Client: My target is TusC, a sulfurtransferase complex subunit from Neptunomonas: MQQKKLLIILSRAPYGNAHSKDALDIALTAAAFEQEVALLFCEDACSILLNSQQPEKTGQKNLASICSALPMYDIETLYVEQRALKENGINASDLILPAHEVDQAAIASLIRESDIVLRF

My starting nanobody is: QVQLVESGGGLVQAGGSLRLSCAASGSDISGELMGWYRQAPGKQRELVAAITTIGIPKYADSVKGRFTLSRDNAKNTVYLQMNSLKPEDTAVYYCNVAYDGDYWGQGTQVTVSS

Structure prediction before any mutation:
């Protein structure tokens, strides 16, 4: 199998649907099969990188534990949309993993440089 | 709701082995990433091993080669085989699943004496 450069774009918050969880499961599976995987968090998905201390109290989905496994599977290239951080009031210091802030031009370059792009 | 119950902890001499079990009830965990974390006194909880839905495990550098994580989906259970234990492995070990929310077990104490 030829190794592919996979970009997975998440745009939805983890609440009320399974799209973000499915995206992360696919990323982990692809990386477990030694594919090169990068993640891009856009729009409301940037909240996935926040650590919720009390997920049981809110009843909301918390994908922080899945995100914590990403480095262990050699998924170390995380991007976050700069505009999304600002619009959601999120500081980079609040993220549970280091992520590169990217603007629209950088996102276009990431898409062009990838062999496969999946959007969730 | 998922409930996770860890077992198999205990006191063991350095160089010894323990096998931890994490049994899930309330929902099928076969389609989920599972993880084992540990927390030593005064330290933050740290991920030591994770296993994907297709059974591919990964480990923290500190336990690589000594710990083996496996899953038995028919029993809705994951296992952590811990060999060549060191005093530094002393901690409460927690099983985790990020199913429809972040679920944790109560923890099981592992104490490794020199």
């Amino acid at each position: 199998m030829q190794q592919k450069k996979l970009l997975i774009i998440l745009s939805r918050a983890p609440y009320g649907n399974a799209h973000s969880k499915d995206a992360l499961d696919i990323a982990l599976t692809a990386a477990a099969f030694e594919q090169e995987v990068a993640l891009l968090f856009c729009e409301d998905a940037c909240s996935i990188l926040l650590n919720s201390q009390q997920p049981e109290k809110t009843g909301q989905k918390n994908l922080a534990s899945i995100c914590s496994a990403l480095p262990m599977y050699d998924i170390e290239t995380l991007y976050v949309e700069q505009r999304a951080l600002k619009e959601n009031g999120i500081n980079a210091s609040d993220l549970i993993l280091p992520a590169h802030e990217v603007d629209q031009a950088a996102i276009a370059s990431l898409i062009r440089e990838s062999d496969i792009v999946l959007r969730f | 709701q998922v409930q996770l119950v860890e077992s198999g902890g205990g006191l063991v001499q350095a160089g010894g082995s323990l096998r931890l079990s994490c049994a899930a009830s309330g929902s099928d965990i076969s389609g989920e990433l599972m993880g084992w974390y540990r927390q030593a006194p005064g330290k933050q909880r740290e991920l030591v091993a994770a296993i994907t839905t297709i059974g591919i495990p990964k480990y923290a550098d500190s336990v690589k080669g000594r710990f083996t994580l496996s899953r038995d989906n028919a029993k809705n259970t994951v296992y952590l085989q811990m060999n060549s234990l060191k005093p530094e492995d002393t901690a409460v070990y927690y099983c985790n699943v990020a199913y429809d929310g972040d679920y944790w077990g109560q923890g099981t104490q592992v104490t490794v004496s020199s």

How does it sit?

Consultant: All structures and outcomes here come from computational prediction rather than measurement. Numbering runs sequentially along each chain, without an antibody scheme.

The binder lies mainly against helices. In CDR1, Glu32 forms a salt bridge with target Lys21, and Leu33 rests on target Leu28 and Ile66. CDR2 covers target Ala32, Phe33, Met72 and Tyr73. In CDR3, Asn96 and Asp102 hydrogen-bond to target Ser65, while Asp100 pairs with target Lys61. Each round builds on the baseline, the best design so far.

Client: What happens with alanine 50 to lysine and aspartate 100 to threonine?

Consultant: That is a much poorer predicted binder, with no reliable pose. Ala50's backbone bonds to target Tyr73, where a long, charged side chain may not fit, and threonine cannot keep the salt bridge to target Lys61. Either could matter.

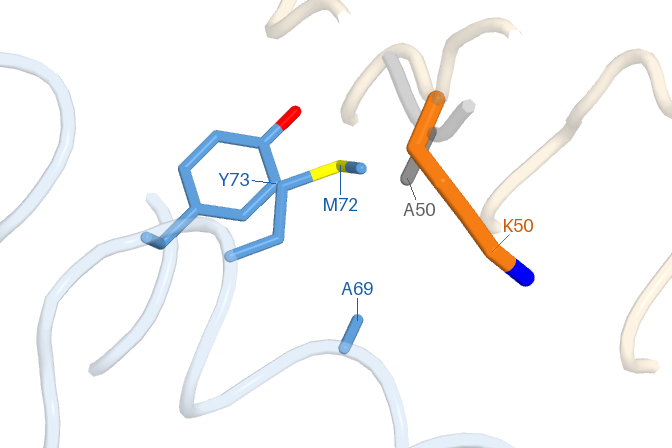
Alanine 50 to lysine near target Ala69, Met72 and Tyr73, with old side chains gray, new ones orange and target residues blue. These views use one predicted model apiece and draw its polar contacts as dashes; the description keeps to bonds found in a majority of the models.

Client: And lysine 58 to tyrosine with aspartate 100 to proline?

Consultant: Expect a far weaker binder, again without a dependable pose. Lys58 lies along target Met72 and Tyr73, which a rigid ring might do less easily. Proline also removes a charge and constrains CDR3.

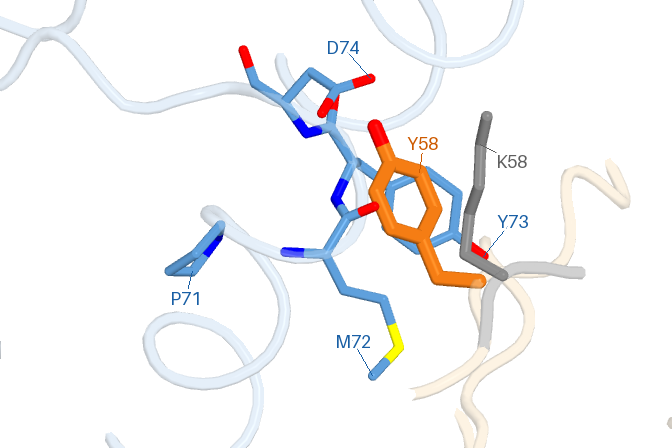
Lysine 58 to tyrosine, overlaid on the earlier pose near target Met72 and Tyr73.

Client: How about glycine 31 to asparagine, tyrosine 99 to phenylalanine and aspartate 102 to glutamine?

Consultant: The result is a much poorer predicted binder. Asn31 gains a backbone bond to target Lys21, and position 99 stays marginal. Gln102 trades target Ser65 for Glu56, and Asn96 loses that serine too, which may be the costly part.

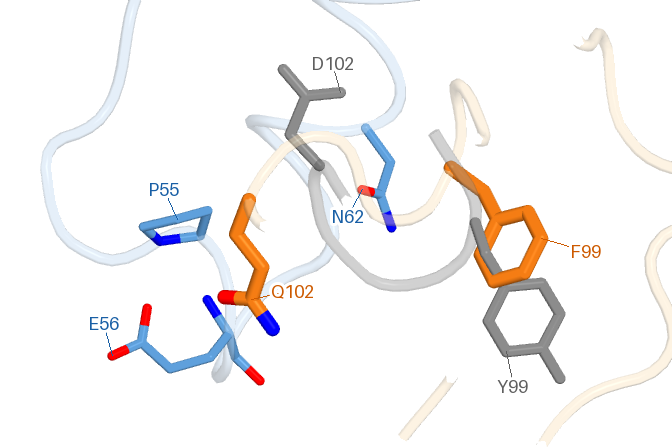
Aspartate 102 to glutamine and tyrosine 99 to phenylalanine near target Pro55, Glu56 and Asn62.

Client: Isoleucine 56 to valine, lysine 58 to histidine and tyrosine 59 to glutamate?

Consultant: This is expected to be a far weaker binder, and no convincing pose emerges. All belong to the CDR2 stretch facing target Ala32, Phe33, Met72 and Tyr73, so their effects cannot be separated.

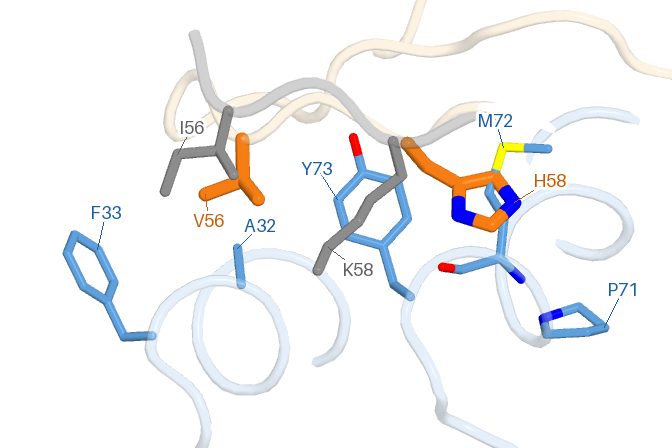
Isoleucine 56 to valine and lysine 58 to histidine, overlaid near target Ala32, Phe33, Met72 and Tyr73.

Client: What about glycine 101 to valine and aspartate 102 to proline?

Consultant: They give a poorer predicted binder. Val101 only grazes the target, and proline has no polar group for target Ser65. Asn96 loses that serine as well, although Tyr99 gains target Asp25 and Ile66.

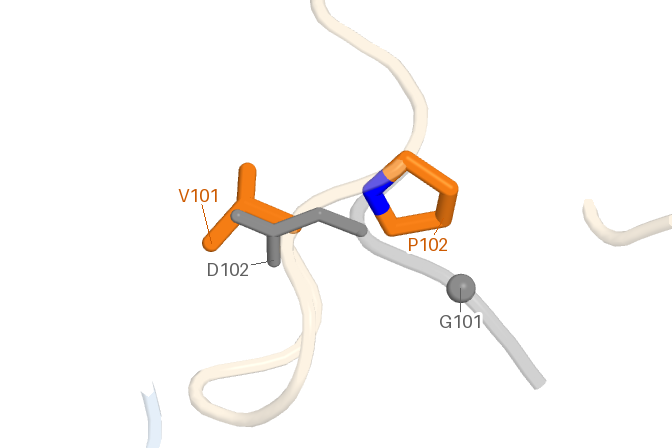
Aspartate 102 to proline and glycine 101 to valine, with the old binder overlaid on the new pose.

Client: Leucine 33 to phenylalanine with isoleucine 54 to valine?

Consultant: That is a better predicted binder and becomes the baseline. The binder's Phe33 keeps target Leu28 and Ile66 and adds Ala69, plausibly filling that hydrophobic patch more fully. Val54 retains target Phe33 and adds Thr29. Framework Tyr37 gains hydrogen bonds to target Ser65 and Ser68. The credit belongs to the pair.

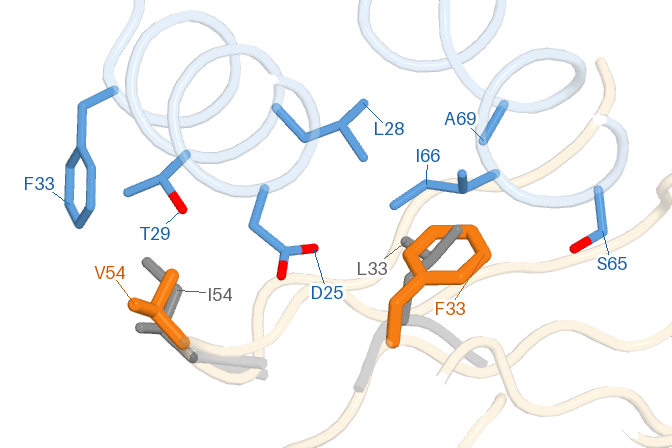
Leucine 33 to phenylalanine and isoleucine 54 to valine near target Leu28, Thr29, Phe33, Ile66 and Ala69.

Client: Threonine 53 to histidine and aspartate 102 to histidine?

Consultant: We expect a weaker binder. His53 keeps target Asp25 and adds a bond to Thr29, but His102 swaps target Ser65 for Asn62, and Asn96 also lets go of the serine. The new bonds apparently do not compensate.

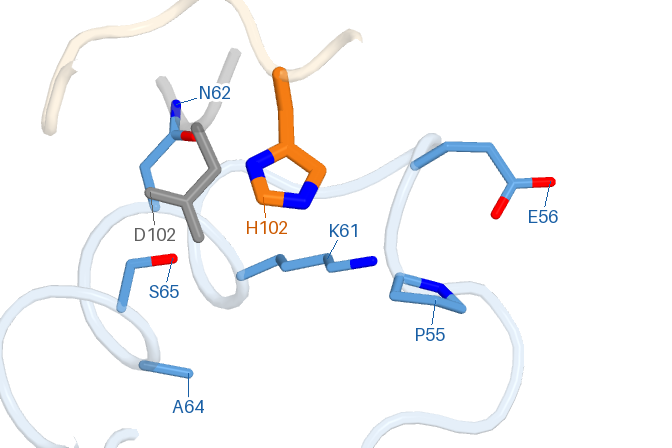
Aspartate 102 to histidine near target Asn62 and Ser65.

Client: Isoleucine 56 to leucine and proline 57 to isoleucine?

Consultant: It is a comparable predicted binder, so the baseline stays. Leucine preserves the packing on target Ala32 and Phe33 and the backbone bond to Tyr73. Position 57 hardly reaches the target with either residue.

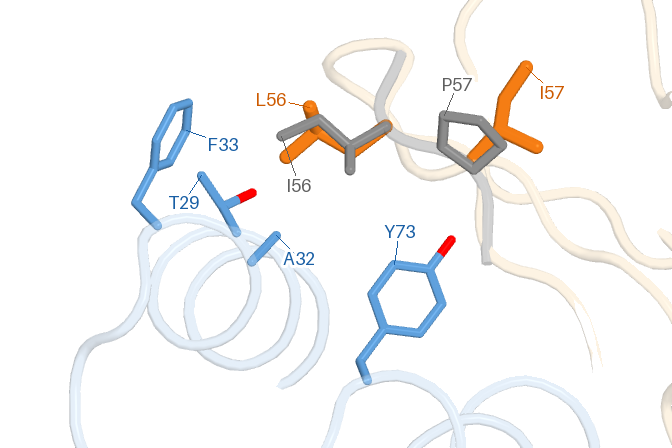
Isoleucine 56 to leucine and proline 57 to isoleucine near target Ala32, Phe33 and Tyr73.

Client: Alanine 50 to valine with aspartate 102 to threonine?

Consultant: A much weaker binder is expected. Val50 packs against target Ala69, Met72 and Tyr73 but loses its backbone bond. The binder's Phe33 comes off target Ile66 and Ala69, suggesting crowding. Thr102 also leaves target Ser65 for Pro55.

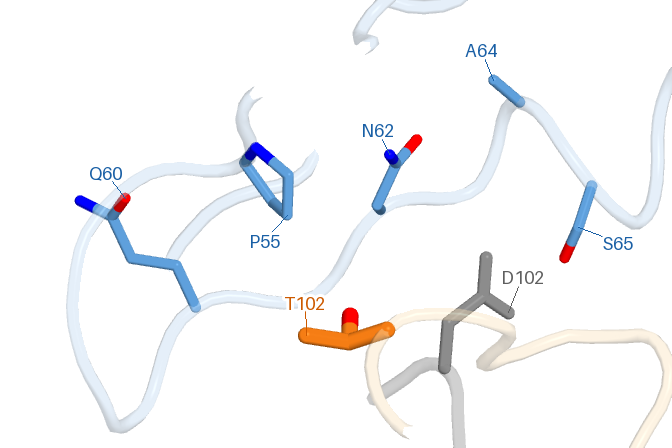
Aspartate 102 to threonine near target Pro55 and Ser65.

Client: Isoleucine 56 to valine with lysine 58 to tyrosine?

Consultant: This is a far poorer predicted binder, lacking a trustworthy pose. Every ring tried at 58 has accompanied that result, hinting that the surface at target Met72 and Tyr73 prefers a flexible, positive side chain.

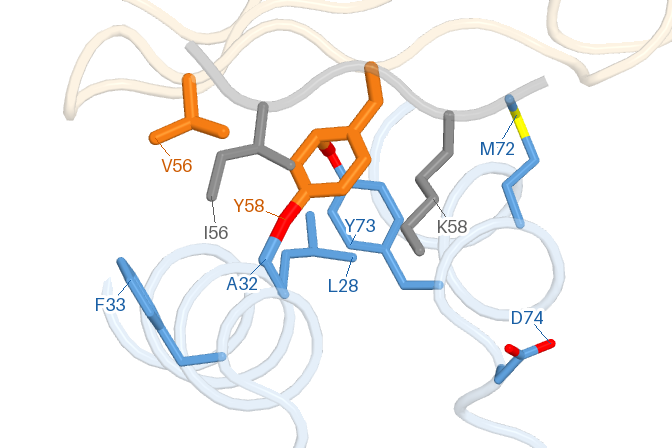
Lysine 58 to tyrosine and isoleucine 56 to valine near target Ala32, Phe33, Met72 and Tyr73.

Client: Tyrosine 59 to serine and aspartate 100 to tryptophan?

Consultant: Together they make a poorer predicted binder. Position 59 still just brushes target Met72, and Trp100 loses an already faint contact with target Lys61. Further off, Glu32's salt bridge and Tyr37's bonds disappear, which the local changes do not readily explain.

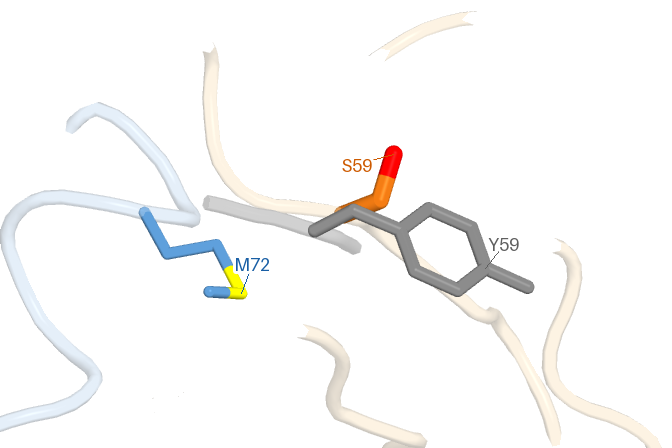
Tyrosine 59 to serine beside target Met72.

Client: Glycine 31 to asparagine, isoleucine 56 to valine and proline 57 to alanine?

Consultant: This is expected to be a stronger binder, and all three mutations join the baseline. The contacts say little about why. Asn31 has no lasting partner, Ala57 is peripheral, and Val56 gives up target Phe33 while keeping Ala32 and Tyr73. Framework Trp104 does gain target Pro55. Since valine is tolerated here, the earlier lost poses point more toward position 58.

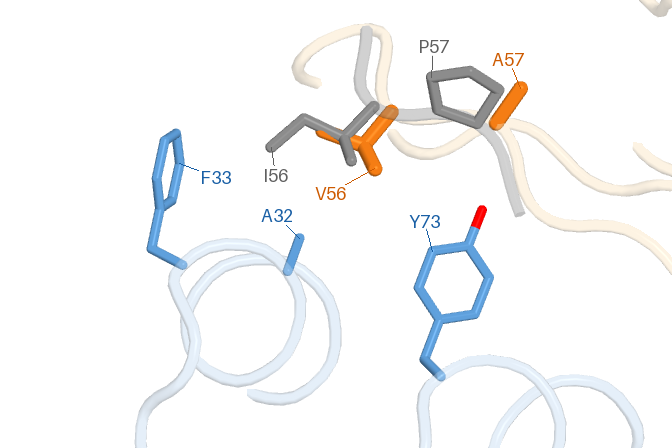
Isoleucine 56 to valine and proline 57 to alanine near target Ala32, Phe33 and Tyr73.

Client: Valine 56 to proline and glycine 101 to methionine?

Consultant: That makes a much poorer predicted binder, in a shifted pose. Pro56 still touches target Ala32 but loses the bond to Tyr73, perhaps because proline has no backbone NH. Met101 merely skims target Asn62.

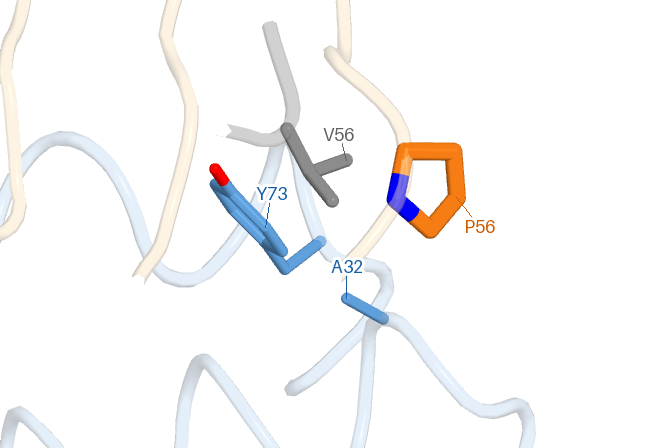
Valine 56 to proline near target Ala32 and Tyr73.

Client: Phenylalanine 33 to leucine, glycine 101 to lysine and aspartate 102 to asparagine?

Consultant: Expect a far weaker binder. The pose moves, and Leu33 holds target Ile66 without Leu28 or Ala69. Lys101 contributes little contact. Asn102 loses the bond to target Ser65 and the backbone pairing with Gly59 and Gln60, so both hydrophobic and polar contacts suffer.

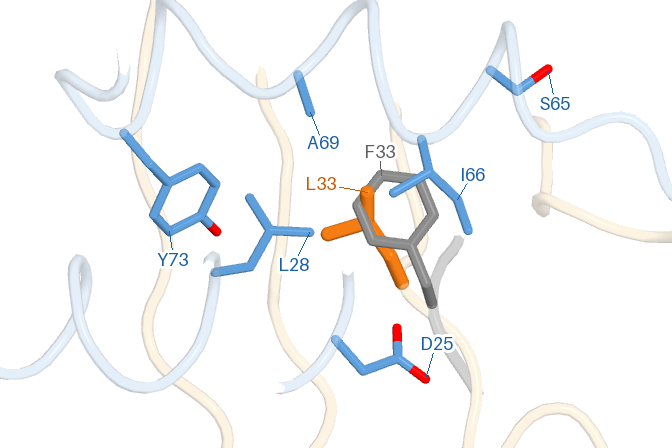
Phenylalanine 33 to leucine near target Leu28, Ile66 and Ala69.

Client: Valine 56 to leucine, alanine 98 to glutamate and aspartate 100 to serine?

Consultant: It is a much poorer predicted binder. Leu56 regains target Phe33, but Glu98 leaves target Lys21 for Ser65 and Ile66, putting a charge against a hydrophobic residue. Ser100 loses target Lys61, and Glu32's salt bridge breaks. Leucine was tolerated at 56 before, so CDR3 is the likelier cause.

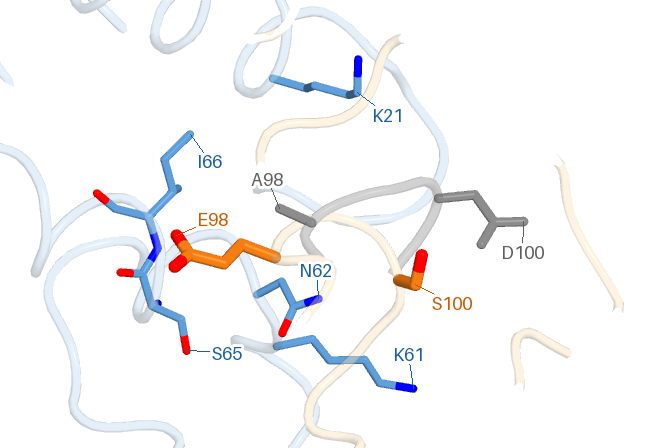
Alanine 98 to glutamate and aspartate 100 to serine near target Lys21, Lys61, Ser65 and Ile66.

Client: Valine 56 to isoleucine and alanine 98 to leucine?

Consultant: Here a much weaker binder is expected. Ile56 restores its earlier contacts, while Leu98 moves from target Lys21 to Ile66. The pose shifts and Tyr37's bonds go. With both glutamate and leucine faring badly, size at 98 looks more important than charge.

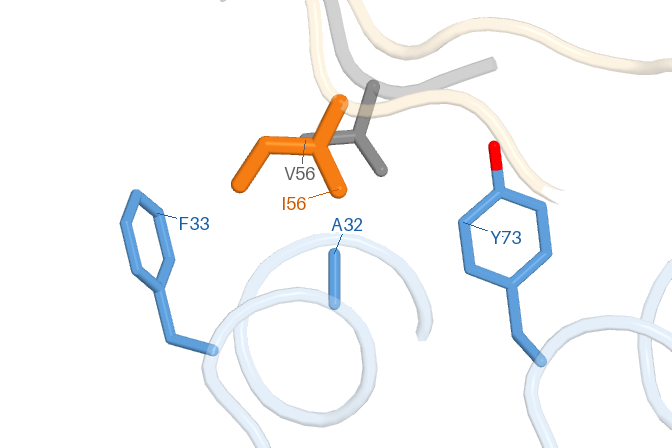
Valine 56 to isoleucine near target Ala32, Phe33 and Tyr73.

Client: Glutamate 32 to aspartate and aspartate 102 to asparagine?

Consultant: The pair is a poorer predicted binder. Asp32 keeps the salt bridge to target Lys21 and remains near the like-charged Asp25. Asn102 exchanges its hydrogen bonds for packing on target Asn62, suggesting that aspartate's charge matters as well as its shape.

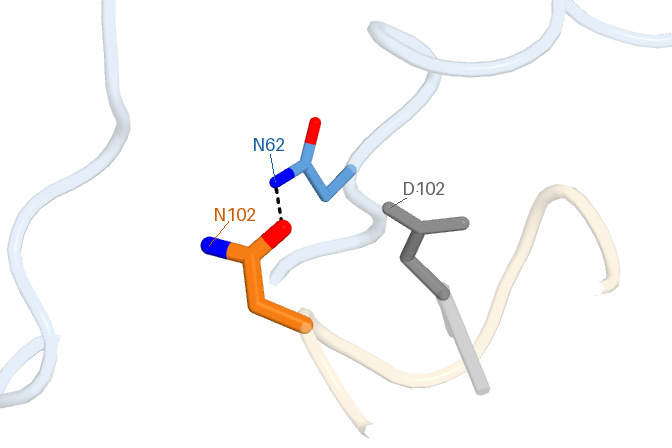
Aspartate 102 to asparagine beside target Asn62.

Client: Lysine 58 to arginine and asparagine 96 to serine?

Consultant: This is expected to be about as strong a binder, and the baseline stands. Arg58 keeps target Met72 and Tyr73 and adds a salt bridge to Asp74. The shorter Ser96 loses its bond to target Ser65. Gain and loss may cancel.

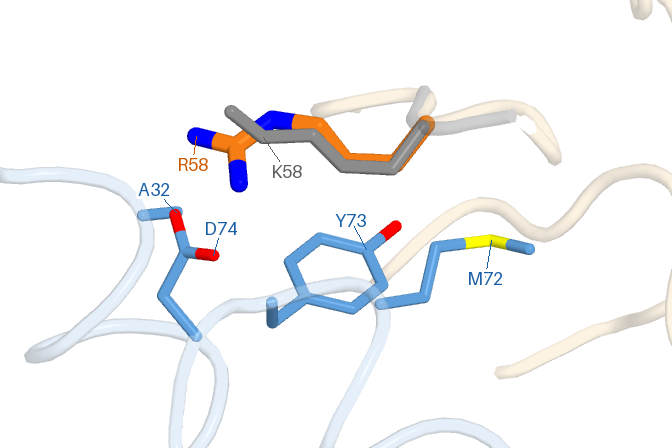
Lysine 58 to arginine near target Met72, Tyr73 and Asp74.

Client: Phenylalanine 33 to methionine and tyrosine 103 to valine?

Consultant: We get a poorer predicted binder, with an altered pose. Met33 keeps target Leu28 and Ile66 but trades Ala69 for Tyr73, and Val103 loses target Gly59. Glu32's salt bridge also goes. The rings may help hold the binder in position.

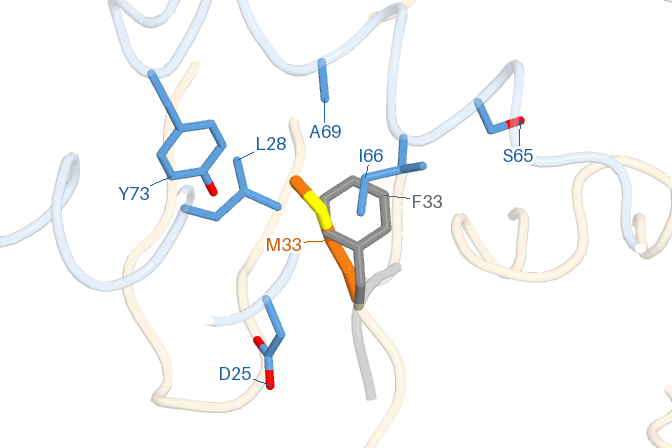
Phenylalanine 33 to methionine near target Leu28, Ile66, Ala69 and Tyr73.

Client: Which design is best overall?

Consultant: The one carrying Asn31, Phe33, Val54, Val56 and Ala57. It is a far better predicted binder than the start, with a confidently modelled interface: QVQLVESGGGLVQAGGSLRLSCAASGSDISNEFMGWYRQAPGKQRELVAAITTVGVAKYADSVKGRFTLSRDNAKNTVYLQMNSLKPEDTAVYYCNVAYDGDYWGQGTQVTVSS

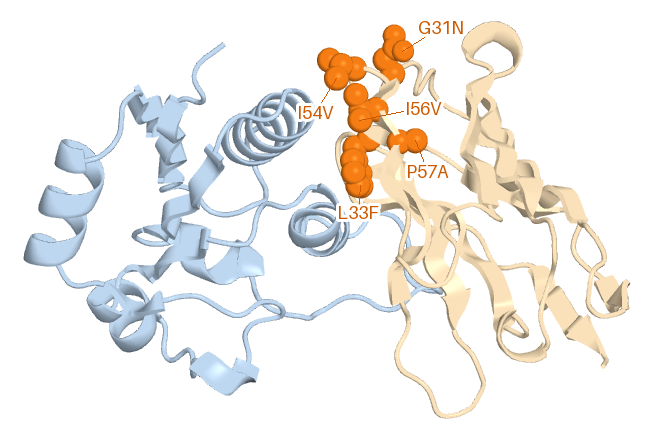
The final complex, with the target pale blue, the binder pale orange and the changed side chains as orange spheres.

Client: So what does this target want?

Consultant: The predictions favor phenylalanine at binder position 33, against target Leu28, Ile66 and Ala69, with valine at 54 and 56 against target Thr29 and Ala32. They favor backbone bonds from 50 and 56 to target Tyr73, and lysine or arginine at 58 along target Met72 and Tyr73.

On the polar side, they favor Glu32 and a small Ala98 at target Lys21, Asp100 at target Lys61, and Tyr37, Asn96 and especially Asp102 around target Ser65. Framework Arg45, Tyr94 and Trp104 cover target Pro55.

They disfavor larger side chains at 50, 98 or 101, proline at 56, rings at 58 and replacing Asp100 or Asp102. These mutations always came with others, so each preference is an inference.